# Side-chain replacements in a nanobody against archaeal SRP19

The starting design was a 125-residue nanobody (VHH) that sat against a helix and a neighbouring strand of the archaeal signal recognition particle 19 kDa protein (SRP19). All structures and binding effects described here came from computation, and none was measured.

Target sequence: MAYDDDTAIVLWPEYFDSGLTRAQGRRLPTALCVKQPSLDMIAKGAILLDLEYRVIEDKSYPSDWPSKRGCVRVEKGKMKKSEILPKIGEILVKNQK

Starting design: EVQLVESGGGVVQPGGSLRLSCAASGFTFDVYAMSWVRQAPGKGPEWVSSIRYDGGKKLYADSVKGRFTISRDNSKNTLYLQMNSLRPEDTALYYCARDSYGTARSGEDREYSHSSQGTLVTVSS

Computed backbone of the complex, before any changes:
Amino acid sequence: MAYDDDTAIVLWPEYFDSGLTRAQGRRLPTALCVKQPSLDMIAKGAILLDLEYRVIEDKSYPSDWPSKRGCVRVEKGKMKKSEILPKIGEILVKNQK
Amino acid sequence: EVQLVESGGGVVQPGGSLRLSCAASGFTFDVYAMSWVRQAPGKGPEWVSSIRYDGGKKLYADSVKGRFTISRDNSKNTLYLQMNSLRPEDTALYYCARDSYGTARSGEDREYSHSSQGTLVTVSS
């Protein structure tokens, strides 16, 4: 696998966090977000989409640098990031009540 | 506060059997691949076996194939290693490790995010 290039996608918990503004890192409408999403929930989403993934703890999203919430890296494969994000969001919302 | 706590080590005669357990807590067990690793006295770590997050793929080092069986019970958050036909060269500190990946991977130079402290297995007459 190439190092962190166009074939690797980073899924930050901030992308899916209903408690954050878009300036703070949220990338989806709040209807596709959950409160304080965890790395394990995002990893479960990657599993359901049949994506290869790696969980990286203690890494920080730039606009939320003190948090060290980690991230999930996935292989882009046939799906683009713009397709993966809403599908992960849908999975998170369905698994949270 | 990921916790991995192993048990089941001890002293056994050549040809004997032991079953190791690794209890996991503090994380979602069924999204991570898990591995057993051993370290003989005076040697570096040696990968023994790995199992995919769902138990659907199992891999073994050549030195243990046919004698060791890895398994997991995701309802009990527990990883197991059944060791049969033990030999003196199996003597080592055995520990379980959580892989950063969800898939089972073989080979050396694994990247583990967390590991247990280990349980000693001694095979001697």

Residues are numbered sequentially along each chain, without an antibody scheme. On the target's helix, binder Thr28 and Tyr32 hydrogen-bonded to Asp40, binder Asp30 paired with Lys44, and binder Tyr53 rested on Ile47. Binder Val31 lay against target Ala43, Lys44 and Ile47. Along the target's strand, binder Ser100 made a backbone hydrogen bond with Val55, while binder Tyr101 and Glu111 met Arg54. Just beyond, binder Arg98 formed a salt bridge with target Glu57.

Each candidate was built from, and compared with, the best design so far, called the reference.

## Asp30Pro

The Asp30Pro replacement was predicted to be about neutral for affinity. Binder Asp30 gave up its salt bridge with target Lys44, and proline only grazed target Ile47. This suggested that the bridge was worth little, as is common for exposed charge pairs. The reference kept Asp30.

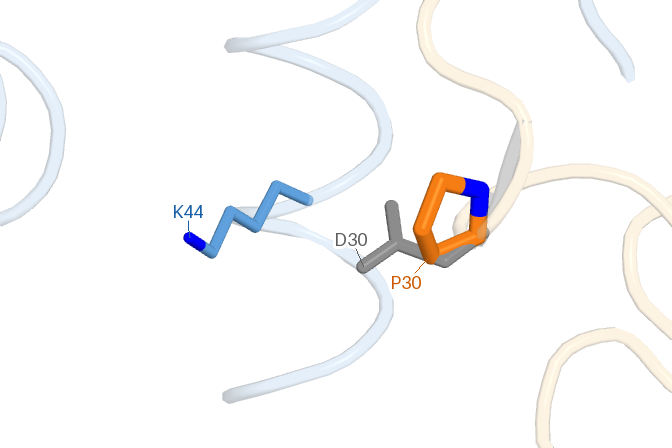
Asp30Pro beside target Lys44, with the old side chain in gray, the new one in orange and the target in blue. Each close-up shows one of several predicted models, with close polar atoms joined by dashes; only those that persist from model to model count as bonds in the text.

## Thr28Trp

Thr28Trp brought a large predicted gain in complex formation. Threonine had touched only target Asp40. Tryptophan lost the side-chain hydrogen bond but kept the backbone one and spread across target Asp40, Met41 and Lys44, while binder Val31 also reached Asp40. The broad indole probably buried more of the helix surface. This candidate became the reference.

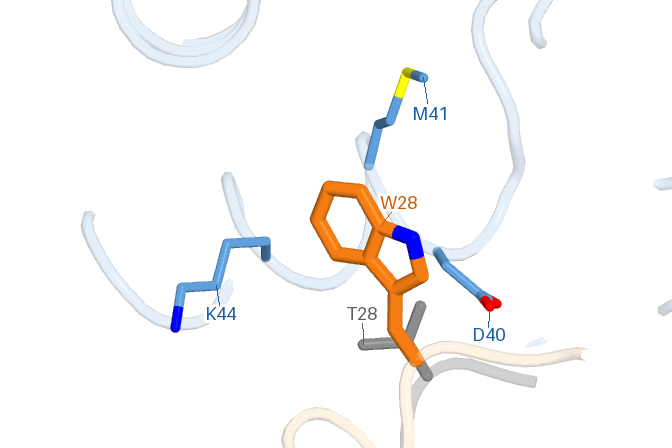
Thr28Trp with target Asp40, Met41 and Lys44.

## Gly102Leu

Introducing Gly102Leu gave looser predicted binding. Glycine had hardly met target Tyr53, whereas leucine lay against it and made a backbone-to-backbone hydrogen bond. Binder Thr103 also reached target Glu52. These added contacts did not explain the loss, and glycine stayed.

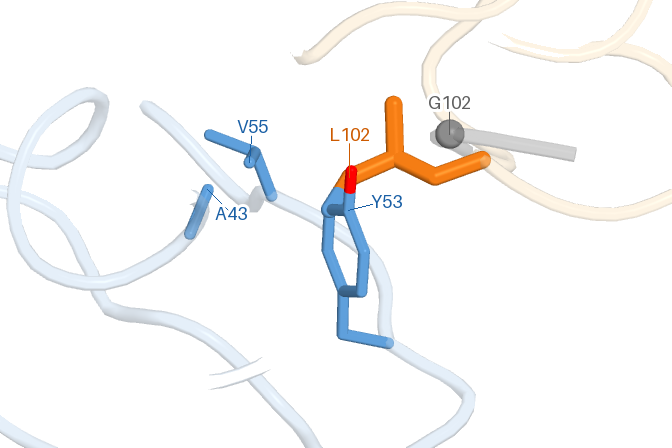
Gly102Leu with target Ala43, Tyr53 and Val55.

## Gly102Val

Under Gly102Val, the modelled interface became weaker. Valine gained the same packing and backbone bond with target Tyr53 as leucine had, and was likewise dropped. The binder loop may have needed a backbone shape that glycine adopts more easily.

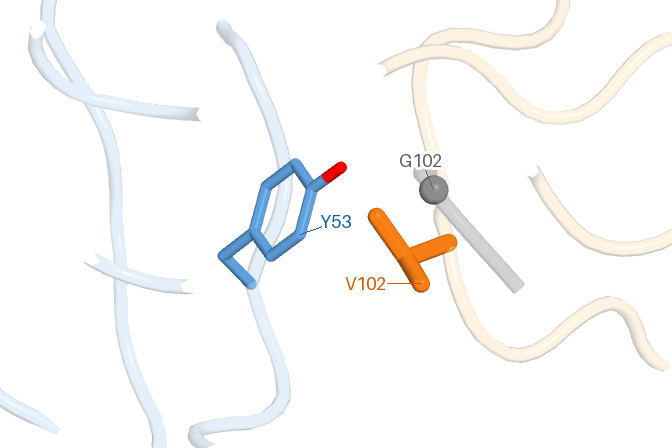
Gly102Val beside target Tyr53.

## Tyr101Pro

Tyr101Pro amounted to a large loss for predicted binding. Both residues lay against target Arg54, so the contacts offered no clear cause. Proline restricts the backbone and may have strained the loop beside the target's strand. The reference was unchanged.

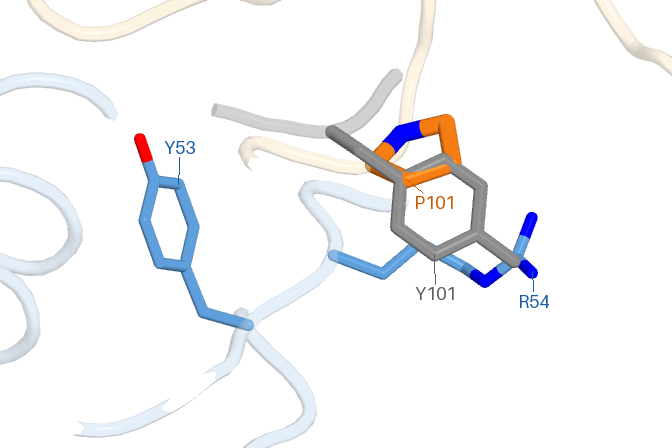
Tyr101Pro with target Tyr53 and Arg54.

## Tyr101Trp

After Tyr101Trp, computed binding stayed about level with the reference. Tryptophan kept tyrosine's contact with target Arg54 and extended to target Tyr53 and Glu75. The wider coverage brought no evident benefit and was not carried forward.

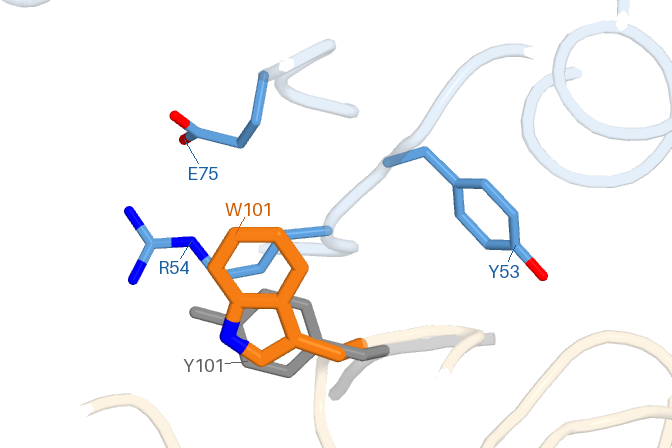
Tyr101Trp with target Tyr53, Arg54 and Glu75.

## Val31Leu

The Val31Leu replacement sharply reduced predicted affinity. Valine had nestled among target Asp40, Ala43, Lys44 and Ile47, with a backbone hydrogen bond to target Tyr53. The leucine candidate could not be placed reliably, suggesting that this site had little room for a longer, differently branched side chain. Valine stayed.

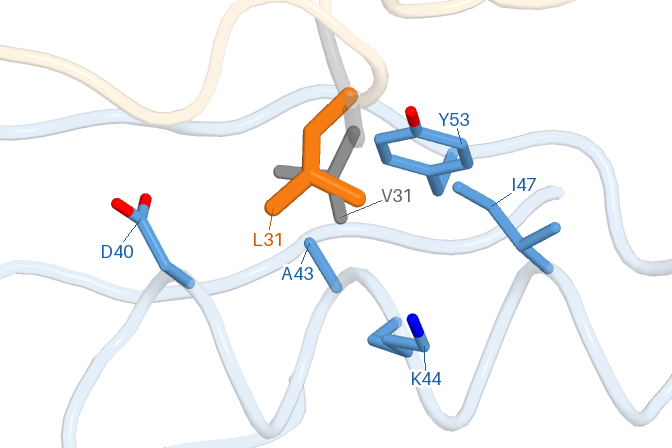
Val31Leu with target Asp40, Ala43, Lys44, Ile47 and Tyr53.

## Val31Met

For Val31Met, the predicted consequence for complex formation was a large loss. Valine's close fit against the helix gave way to an uncertain binding position. Methionine is flexible and hydrophobic but also longer, so shape seemed to matter more than hydrophobicity alone. The candidate was set aside.

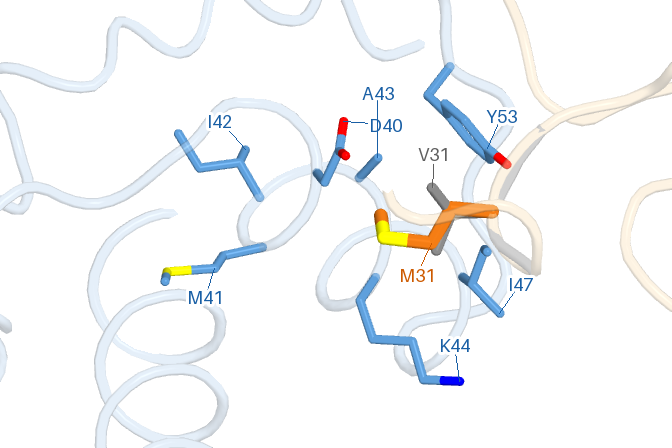
Val31Met laid onto the reference pose, with target Asp40, Ala43, Lys44, Ile47 and Tyr53 among the residues drawn.

## Trp28Arg and Tyr53Leu

With Trp28Arg and Tyr53Leu introduced together in the binder, predicted binding was much looser. The pair removed the indole covering target Asp40, Met41 and Lys44 and the ring resting on target Ile47, and no dependable complex emerged. Lost aromatic packing was a plausible cause, though neither replacement was isolated. Neither was kept.

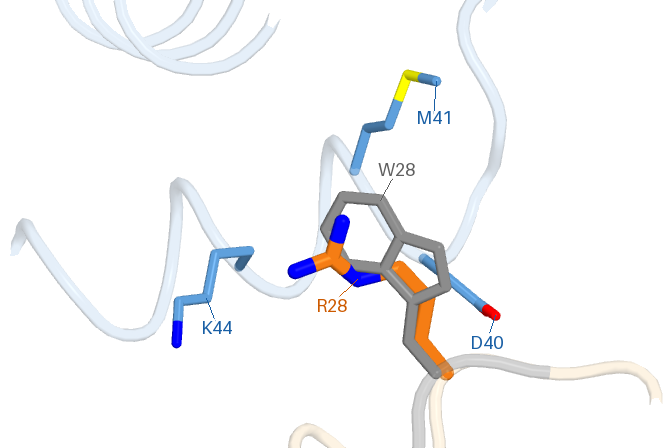
Trp28Arg laid onto the reference pose, with target Asp40, Met41 and Lys44.

## Tyr32Ala and Tyr101His

Under Tyr32Ala and Tyr101His, the computed interface became far weaker. Binder Tyr32 had hydrogen-bonded to target Asp40 and touched both Asp40 and Val55, while binder Tyr101 had leaned on target Arg54. The candidate had no reliable placement and was dropped. Alanine probably could not span helix and strand, but histidine may also have contributed.

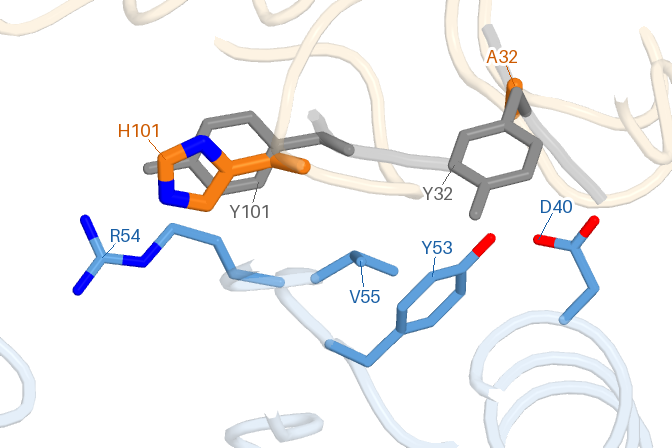
Tyr32Ala and Tyr101His with target Asp40, Tyr53, Arg54 and Val55.

## Tyr101Gln

Tyr101Gln counted as a gain for predicted binding. Glutamine still lay against target Arg54, and binder Gly102 gained a backbone hydrogen bond to target Tyr53, although binder Val31 lost contact with target Asp40. The slimmer, flexible side chain may have let the loop settle against the strand with its glycine intact. This candidate became the reference.

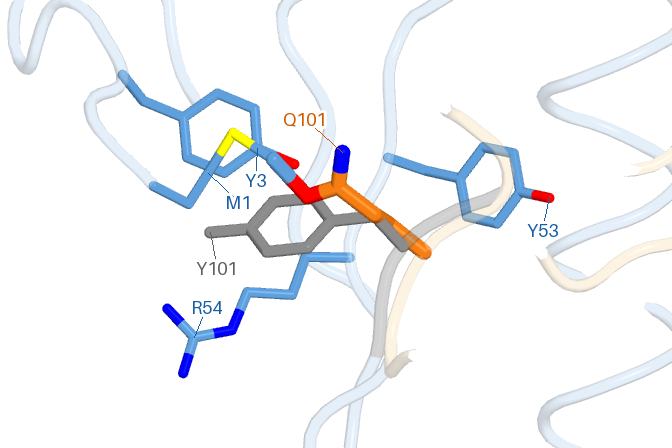
Tyr101Gln with target Met1, Tyr3, Tyr53 and Arg54.

## Ser100Asp and Asp109Gly

After Ser100Asp and Asp109Gly, modelled binding moved upward. Binder Asp100 kept serine's backbone bond with target Val55 and added packing and a salt bridge with target Arg54. Binder Gln101 left Arg54, and binder His114 reached target Glu57. Position 109 made no lasting contact before or after. The new charge pair was the likelier cause, but it was not tested alone. Both replacements entered the reference.

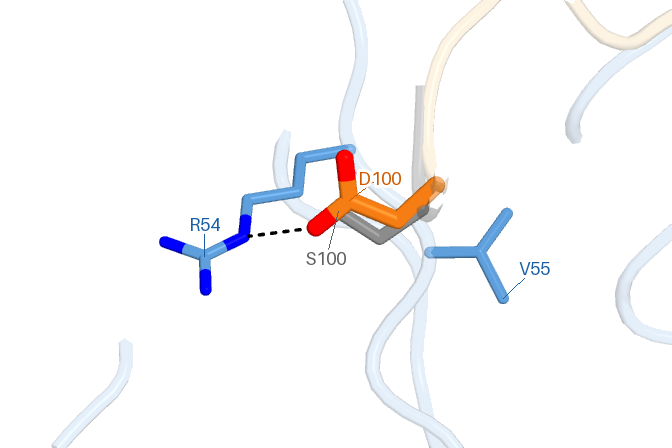
Ser100Asp with target Arg54 and Val55.

## Tyr112Phe

The Tyr112Phe replacement left predicted affinity about the same. Neither ring held a steady contact with the target, which probably explained why removing the hydroxyl mattered little. Tyrosine stayed.

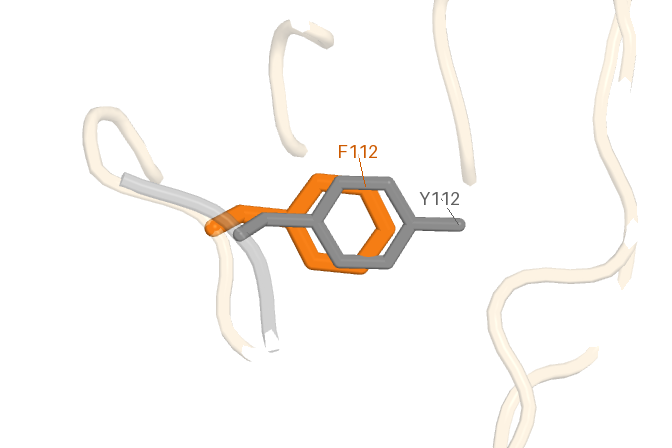
Tyr112Phe, with no target residue near enough to draw.

## Arg98Tyr and Gln101Ser

Arg98Tyr with Gln101Ser brought a large predicted loss in complex formation. Binder Arg98 had formed a salt bridge with target Glu57, whereas binder Gln101 had only brushed target Tyr53. No trustworthy arrangement was found, and the pair was dropped. The missing positive charge was the more obvious suspect, though the two effects could not be separated.

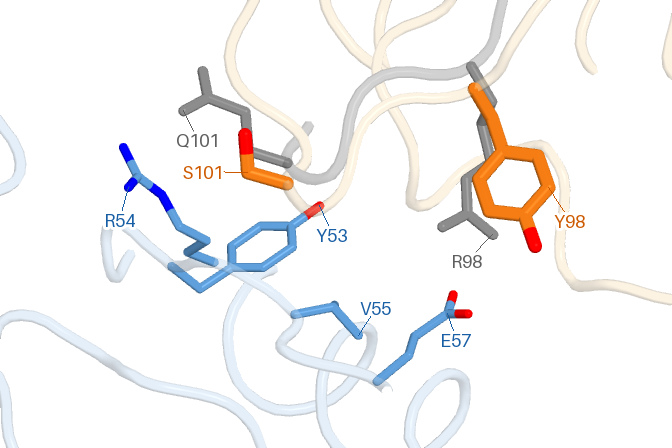
Arg98Tyr and Gln101Ser with target Tyr53, Arg54, Val55 and Glu57.

## Tyr32Asn

Introducing Tyr32Asn gave much looser predicted binding. Tyrosine had linked target Asp40 and Val55, and without it the binder's placement became uncertain. Asparagine can form hydrogen bonds, but probably lacked the reach and packing surface of the ring. The reference kept Tyr32.

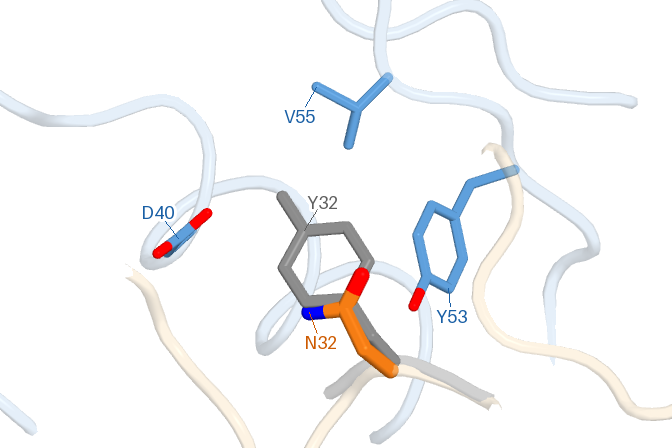
Tyr32Asn laid onto the reference pose, with target Asp40, Tyr53 and Val55.

## Asp100Ser and Gln101Tyr

Under Asp100Ser and Gln101Tyr, the modelled interface became weaker. Restoring these starting residues returned binder Tyr101 to target Arg54 and binder Val31 to target Asp40. It also removed position 100's salt bridge with Arg54, binder Gly102's bond to target Tyr53, and binder His114's hydrogen bond and packing with target Glu57. Since Gly109 remained, the result supported Asp100 and Gln101 as a pair, and both stayed.

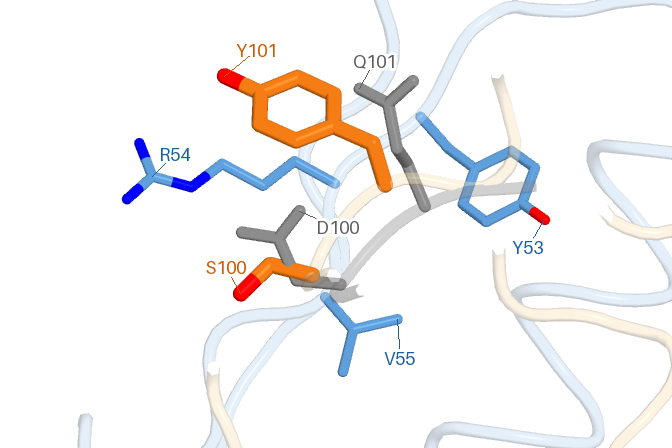
Asp100Ser and Gln101Tyr with target Tyr53, Arg54 and Val55.

## Val31Lys and Arg98Ala

Val31Lys with Arg98Ala was a heavy loss for predicted binding. A long, positive side chain replaced the valine beside target Ala43, Lys44 and Ile47, and alanine removed the charge that had paired with target Glu57. Either could have explained why no convincing complex was found. Neither was kept.

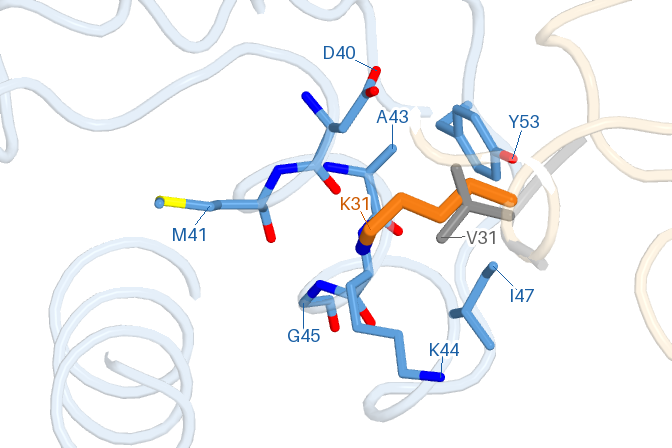
Val31Lys laid onto the reference pose, with target Asp40, Ala43, Lys44, Ile47 and Tyr53 among the residues drawn.

## Ser106Arg

After Ser106Arg, computed binding moved neither clearly up nor down. Neither residue engaged the target consistently, so the added charge apparently found no partner. The reference kept serine.

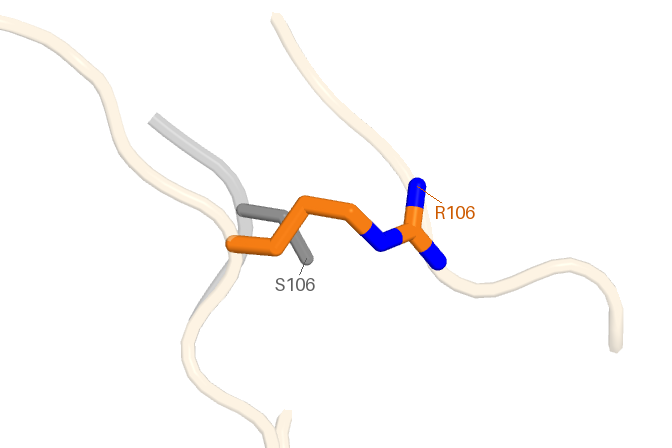
Ser106Arg, with no target residue near enough to draw.

## Thr28Trp, Ser100Asp, Tyr101Gln and Asp109Gly together

The best design carried these four replacements. Its predicted binding was far better than that of the starting design, although confidence in the modelled interface was only moderate. In this complex, binder Trp28 also touched target Lys97.

Final design: EVQLVESGGGVVQPGGSLRLSCAASGFWFDVYAMSWVRQAPGKGPEWVSSIRYDGGKKLYADSVKGRFTISRDNSKNTLYLQMNSLRPEDTALYYCARDDQGTARSGEGREYSHSSQGTLVTVSS

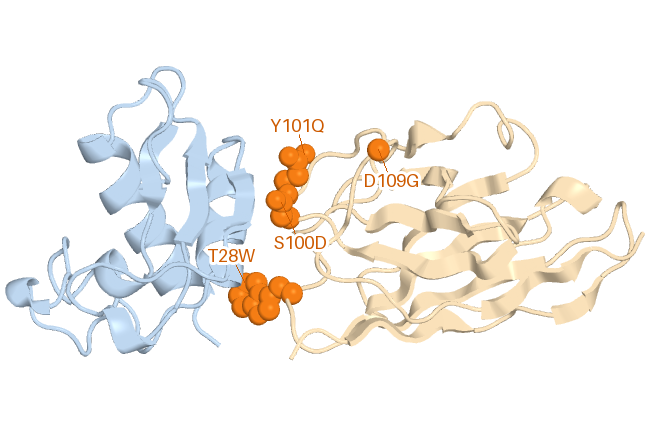
The whole final complex, with the target in pale blue, the binder in pale orange and the side chains that differ from the start as orange spheres.

Against the target's helix, the predictions favored a broad aromatic at binder position 28, a compact valine at 31, and a tyrosine at 32 spanning target Asp40 and Val55. Along the strand, they favored Asp100 facing target Arg54, a flexible glutamine at 101 and glycine at 102, with Arg98 facing target Glu57 nearby. The evidence for both charge pairs came only from double replacements.

The predictions argued against longer side chains at binder position 31, shorter ones at 32, proline at 101 and branched hydrophobic residues at 102. They were indifferent to the replacements tried at 30, 106 and 112. Added bulk was favored at position 28 on the helix, while the loop along the strand fared best with flexibility and complementary charge.